# Fitting a minibinder to an acidic protein surface

How does a small protein hold on to a surface studded with carboxylates? Charged groups are comfortable in water, so a binder that covers them must offer something in return, while also finding nonpolar surface to bury. That was the problem at this site on the glutathione-specific gamma-glutamylcyclotransferase of a Paracoccaceae bacterium.

The target sequence was: MSLWIFGYGSLLWKPGFPYIEFKTARLSGYRRSFCMSSIHHRGSPQSPGLVLALDKCNGSECLGLAFQISSENQEKTLAYLRKRELISSAYLEVSLDISDFKDINHTAVTYIVDQTHEQYCADLTLSRQAAIISTAVGEMGSNAEYLFNTVAQMKSLDIPDAELELLADEVRRILDANSSPKRYK

The starting design, a 63-residue minibinder, was: SSMEPIRKILKGRIAGVRAARHAENLLSTIEEYYKSRSEEEQKELEPLLAELREKVRELKAAE

Computed backbone of the complex, before any changes:
Amino acid sequence: MSLWIFGYGSLLWKPGFPYIEFKTARLSGYRRSFCMSSIHHRGSPQSPGLVLALDKCNGSECLGLAFQISSENQEKTLAYLRKRELISSAYLEVSLDISDFKDINHTAVTYIVDQTHEQYCADLTLSRQAAIISTAVGEMGSNAEYLFNTVAQMKSLDIPDAELELLADEVRRILDANSSPKRYK
Amino acid sequence: SSMEPIRKILKGRIAGVRAARHAENLLSTIEEYYKSRSEEEQKELEPLLAELREKVRELKAAE
């Protein structure tokens, strides 16, 4: 009947398709993570960056937005999302159960990382993510700015992500230490 | 305090973790963050670390 789309990243602030409404939703068993290698937009082959993905992680929960799509816009919306999200083979289109804060369930389409893909970076620690993100620069700009903009947008939507907040603070600390030679003792 | 926004978010995250493995991963992440903070900031984070360490013990015992 109605199509639901679950957004966890840029779809949250830039869906790019018409929708009837949206609401906050929970997706169990997945986490939002900077776990995908980037060598063009947010990094280079010499210094790859990291970009956001939805990663299967039993026991985790991801907060995002569910967008309800009208019947007449379903095919057009899916075609748009497939073009936007599946350009690389690193992501998979899936239908998953989500719940709202009234415990009403929907089946929603979303895009998850293929954990077998060469771009997937398993089990990165905070320190390693921060080291990568603080140094990588790509065609779309610095990896750090991508992280900071992501965290800021999620905060403005009132769906902050605790691990991303810690990562952003750690990246800021690294950048401050690298760009500020000691001038006072 | 400058840590209040982060403390609030972390309290919610700790309350929501349901698996021992993921509680351990979260603890490791917060401990890494903690080590790079000032002494005053560390003191503000200590109650959260204590809470999460207890939750790790509780979740392991339930497995």

All the complexes here were modelled, and every binding outcome is a prediction drawn from them, with nothing measured.

The target presented an acidic helix carrying Glu163, Glu165, Asp169 and Glu170, interspersed with Ala162, Leu166 and Arg173. Nearby lay Leu126 and Ser127 on another helix, and a loop running from Cys57 to Ser60. The binder met this surface with its first two helices and adjoining loops. Each variant carried one replacement in the binder and was compared with the incumbent, the best design up to that point.

## 1. I9Q

Replacing Ile9 in the binder's first helix with glutamine made predicted affinity fall sharply. The isoleucine had rested against the target's Pro160, Ala162 and Glu165, whereas the variant could not be placed with confidence. An amide is costly to pull out of water, and probably suited this partly nonpolar patch poorly. The starting design remained the incumbent.

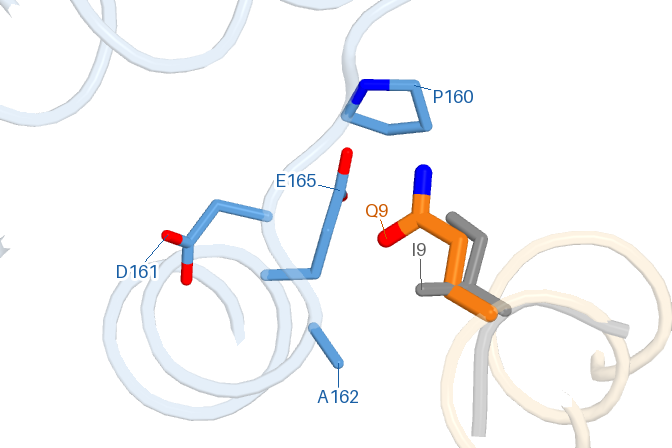
I9Q laid onto the starting pose near target Pro160, Ala162 and Glu165, with the old side chain gray, the new one orange and target residues blue. Only one of the repeated predictions is pictured each time, with dashes for its possible hydrogen bonds; some don't hold up in repeat predictions, and the text doesn't count them.

## 2. A19S

Serine in place of the binder's loop residue Ala19 was strongly disfavored by the calculation. Alanine had only grazed target Gly59, and serine found no lasting partner. The whole binder shifted: its Arg13 stopped packing against target Glu163, and its His22 lost both its contact with Cys57 and its hydrogen bond to the Asn58 backbone. A small added hydroxyl thus had effects well beyond its own position.

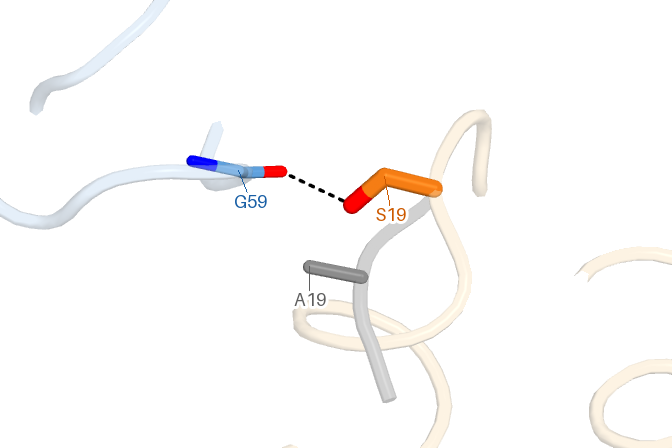
The A19S replacement beside target Gly59.

## 3. R21H

With histidine replacing Arg21 in the binder's second helix, the modelled interaction got much weaker. Arginine had merely brushed target Asn58, yet the variant had no reliable pose. So slight a contact does not explain the result, although histidine's lower tendency to form a helix may have contributed.

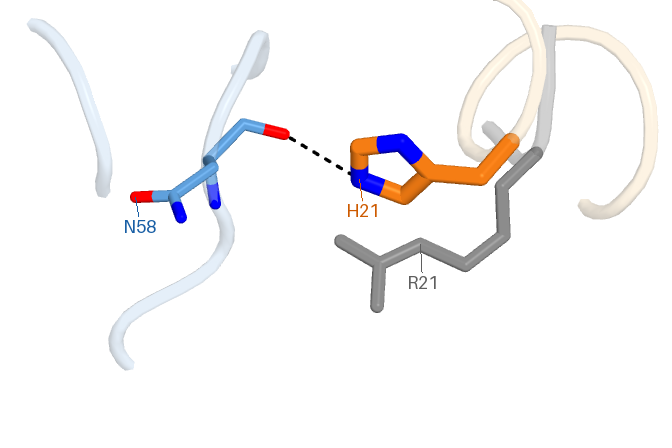
Binder position 21 in R21H, with target Asn58.

## 4. E32Q

E32Q, also in the second helix, was predicted to impair binding severely. The binder's Glu32 had lain against target Leu126 and hydrogen-bonded to Ser127 and to the backbone of both residues. With glutamine, the binder's position became uncertain. The side chains are nearly the same shape, but an amide lacks the charge and trades an acceptor oxygen for a donor. This spot probably called for a full carboxylate.

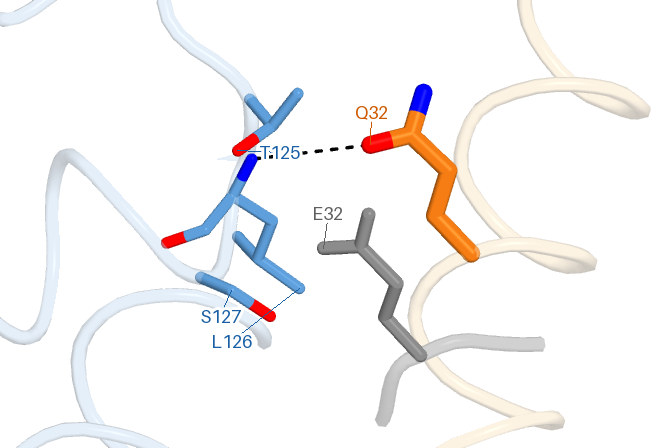
E32Q alongside target Thr125, Leu126 and Ser127.

## 5. I9H

Histidine at binder position 9 gave what was expected to be a far weaker binder. Isoleucine's fit against target Pro160, Ala162 and Glu165 gave way to a complex that could not be modelled confidently. A flat, polar ring was presumably a poor substitute for a branched hydrocarbon.

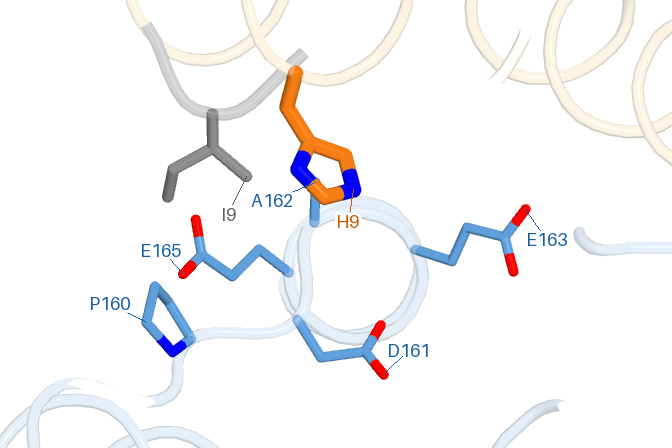
I9H near target Pro160, Ala162, Glu163 and Glu165.

## 6. Y33F

Predicted affinity dropped steeply when Tyr33 in the binder's second helix became phenylalanine. Tyrosine had lain against target Leu166 and Asp169 and hydrogen-bonded to the aspartate. Phenylalanine removed only the hydroxyl, yet no dependable pose emerged. The likely lesson is that a ring covering a carboxylate needs to supply a donor in place of the water it displaces.

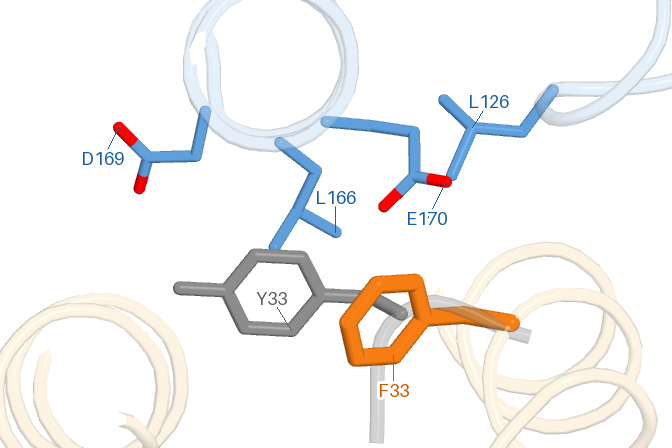
Y33F with target Leu126, Leu166, Asp169 and Glu170.

## 7. Y33I

The calculation heavily disfavored isoleucine in place of the binder's Tyr33. The model did not settle on an arrangement, so no new contacts could be trusted. Isoleucine could in principle pair with target Leu166, but it lacked tyrosine's reach and had no donor for Asp169.

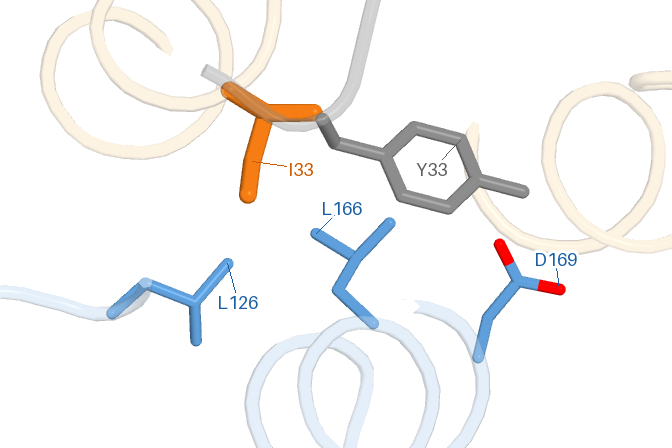
Y33I facing target Leu126, Leu166 and Asp169.

## 8. R37S

R37S, in the loop after the binder's second helix, left the modelled interaction far weaker. Arg37 had formed a salt bridge with target Glu170, while also lying near the like-charged Arg173. The serine variant had no convincing placement. Losing the bridge apparently mattered more than any relief from repulsion, as serine is neutral and much shorter.

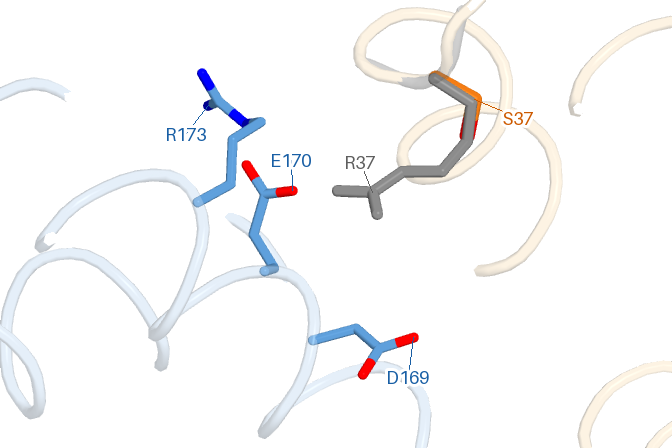
R37S laid onto the starting pose, with target Asp169, Glu170 and Arg173.

## 9. I6A

Trimming Ile6 in the binder's first helix to alanine was predicted to impair binding greatly. Isoleucine had made only glancing contact with target Leu166 and Asp169, but without it the pose was uncertain. Those contacts hardly account for the loss. The side chain may also have helped hold the binder's own helices together.

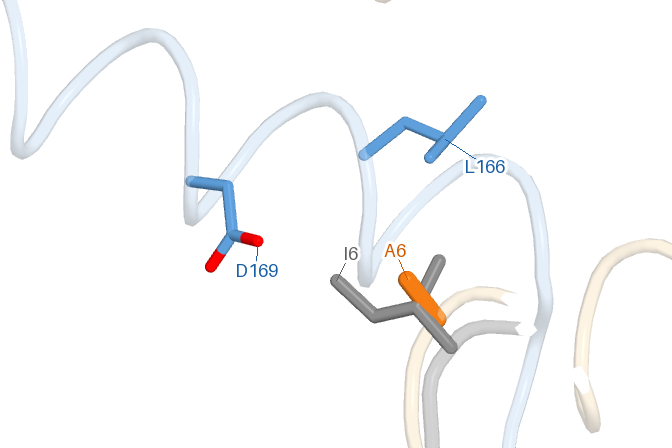
I6A superimposed on the starting pose beside target Leu166 and Asp169.

## 10. Y33V

The variant with valine for the binder's Tyr33 was expected to be a much weaker binder. Tyrosine's contact with target Leu166 and its hydrogen bond to Asp169 gave way to no well-defined complex. Phenylalanine, isoleucine and valine differed in size and shape but all lacked the hydroxyl, which pointed to that group as the common cause.

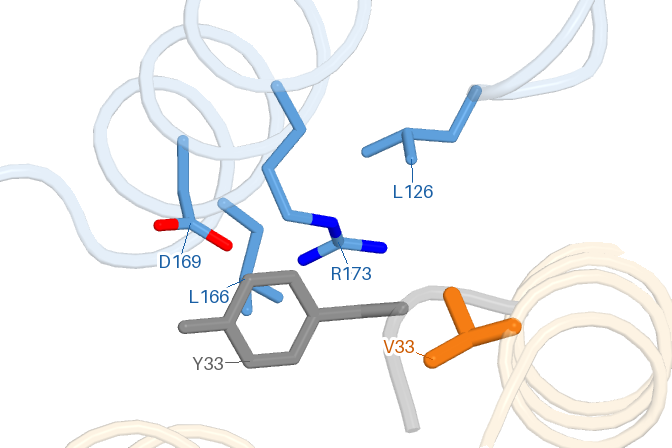
Y33V with target Leu126, Leu166, Asp169 and Arg173.

## 11. L10F

Exchanging Leu10 in the binder's first helix for phenylalanine brought a large fall in predicted affinity. Leucine had nestled against target Leu166, and the variant could not be positioned reliably. Both side chains are hydrophobic, so shape was the likelier problem: a broad, rigid ring may not have fitted the space.

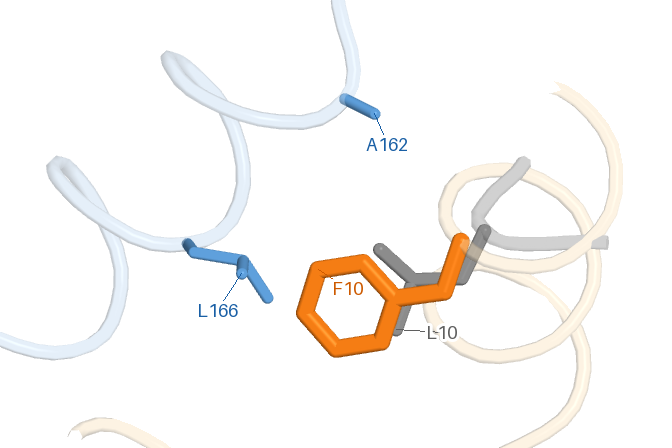
L10F laid onto the starting pose next to target Ala162 and Leu166.

## 12. R18M

Methionine in place of the binder's loop residue Arg18 was strongly disfavored by the calculation. Arginine had just skimmed target Gly59 and Glu61, and the methionine variant yielded no trustworthy pose. Methionine kept much of the length but none of the charge, so a lost attraction to Glu61 was plausible, though such faint contacts left the cause open.

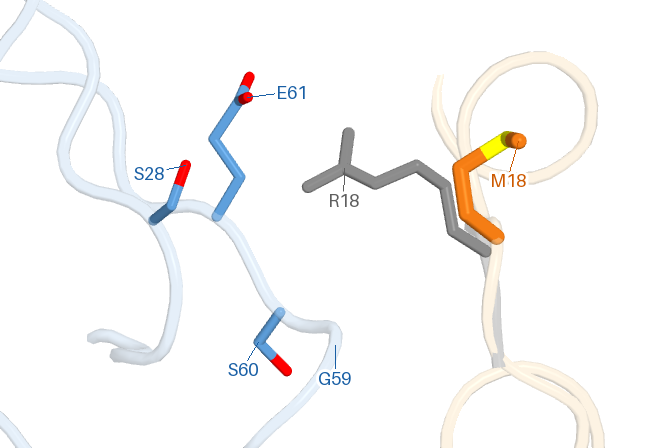
R18M near target Ser28, Gly59, Ser60 and Glu61.

## 13. I9M

The modelled interaction got much weaker with methionine at binder position 9. Where isoleucine had touched target Pro160, Ala162 and Glu165, methionine lay against Ala162 and Glu163, and the binder moved. Its Arg13 no longer packed against Ala162 or Glu163, and its His22 left Cys57. Being nonpolar was evidently not enough, and isoleucine's compact, branched shape seemed to matter too.

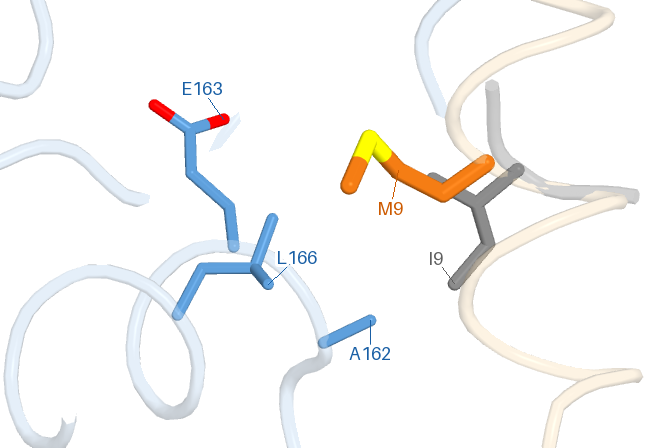
I9M with the old binder laid onto the new pose, showing target Ala162, Glu163 and Leu166.

## 14. L26F

Replacing Leu26 in the binder's second helix with phenylalanine made predicted affinity rise. Leucine had touched target Glu163, and the ring kept that contact while extending to Ala162. Elsewhere, the binder's Ala19 settled against Gly59 and its His22 against Ser60, although its Arg13 gave up packing against Glu163. The larger side chain probably covered nonpolar surface that leucine had left unused. This variant became the incumbent.

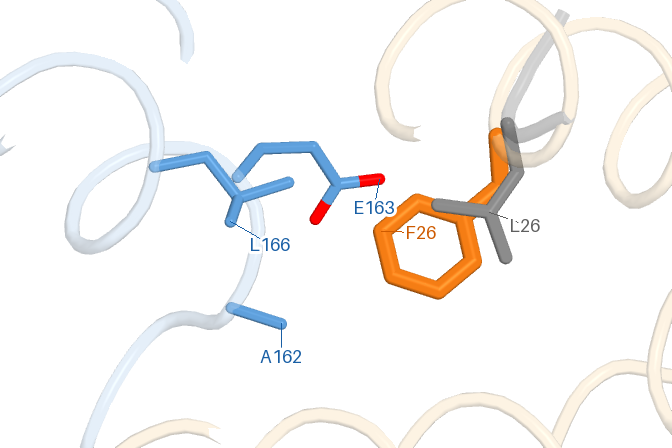
L26F beside target Ala162, Glu163 and Leu166.

## 15. I9Q

Glutamine at binder position 9, now combined with Phe26, was predicted to impair binding severely. In the incumbent, Ile9 still lay against target Pro160, Ala162 and Glu165, and the variant again had no secure placement. Extra coverage of Ala162 by Phe26 apparently could not make up for a polar side chain here.

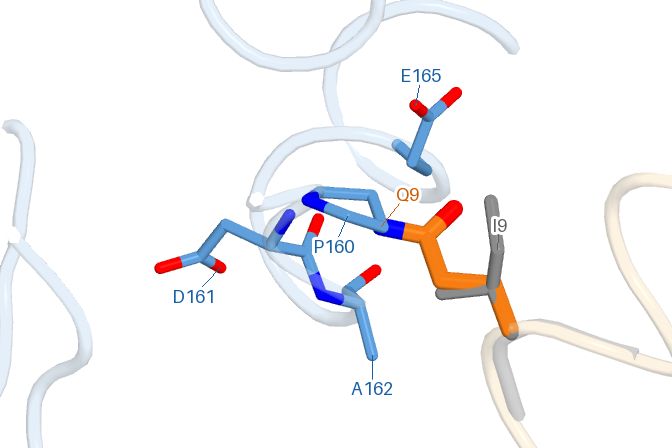
I9Q laid onto the L26F design's pose, with target Pro160, Asp161, Ala162 and Glu165.

## 16. H22D

With aspartate replacing His22 in the binder's second helix, the modelled interaction got much stronger. In the incumbent, histidine had touched target Gly59 and Ser60 and hydrogen-bonded to the serine. Aspartate kept only the packing against Ser60 and brought its negative charge close to Glu163. Meanwhile the binder's Tyr33 gained contact with target Leu126, and its Ile9 drew away from Pro160.

The local contacts did not explain the gain, since a lost hydrogen bond and neighboring like charges would ordinarily be costs. Perhaps the smaller side chain let the binder seat itself better, or aspartate stabilized the early part of its helix. The variant, carrying L26F and H22D, became the incumbent.

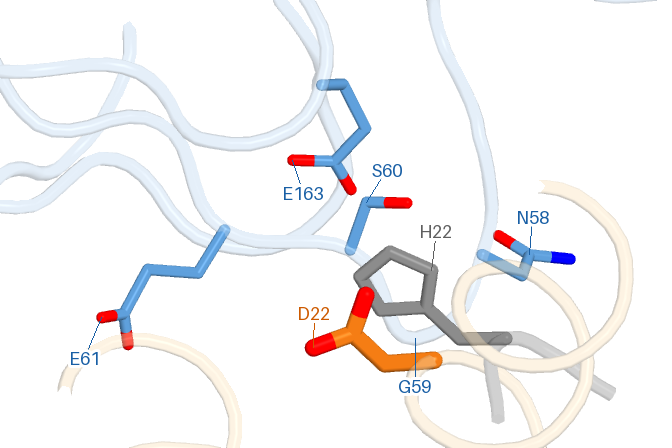
H22D with target Asn58, Gly59, Ser60, Glu61 and Glu163.

## 17. I9Y

Tyrosine at binder position 9 gave what was expected to be a far weaker binder than the incumbent. Isoleucine had rested on target Ala162 and Glu165, while the tyrosine variant could not be placed with any certainty. The ring was probably too bulky, consistent with a preference for a compact, branched side chain. The incumbent stayed.

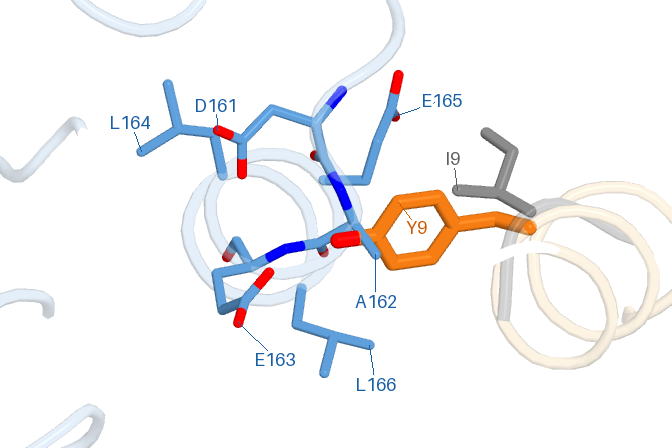
I9Y beside the target stretch from Asp161 to Leu166.

## What this target wants from a binder

The best design carried L26F and H22D. It had a confidently modelled interface and far higher predicted affinity than the start.

Its sequence was: SSMEPIRKILKGRIAGVRAARDAENFLSTIEEYYKSRSEEEQKELEPLLAELREKVRELKAAE

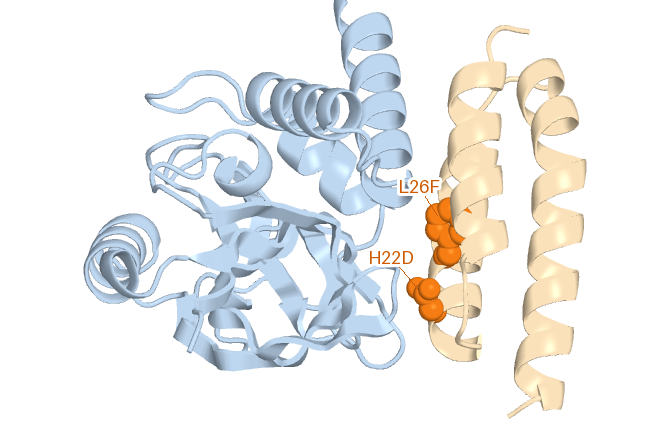
The whole final complex, with the target pale blue, the binder pale orange and the changed side chains, Asp22 and Phe26, as orange spheres.

The predictions favored closely fitted nonpolar side chains along the target's acidic helix: binder Ile6 against Glu165, Ile9 against Ala162 and Glu165, Leu10 against Leu166, and Phe26 against Ala162 and Glu163. Added bulk was favored at position 26, but disfavored at positions 9 and 10.

Around that core, they favored specific polar partners. The binder's Tyr33 spanned target Leu126 and Leu166 and hydrogen-bonded to Asp169, while its Glu32 engaged Ser127 and the adjacent backbone. Binder Arg37 formed salt bridges with Asp169 and Glu170, and Arg18 with Glu61. Binder Arg13 paired with Glu163, Ser36 hydrogen-bonded to Glu170 and Thr29 touched Leu126, though these positions were never varied. Facing the target's loop, the calculation preferred Ala19, Arg21 and Asp22 to the alternatives tried, for less certain reasons.

The predictions argued against removing the charge at binder positions 18, 32 or 37, dropping the hydroxyl at 33, shrinking Ile6, or putting a polar, flexible or aromatic side chain at 9. They also warned against treating a faint contact as a free position, since even residues that only grazed the target proved sensitive in the models.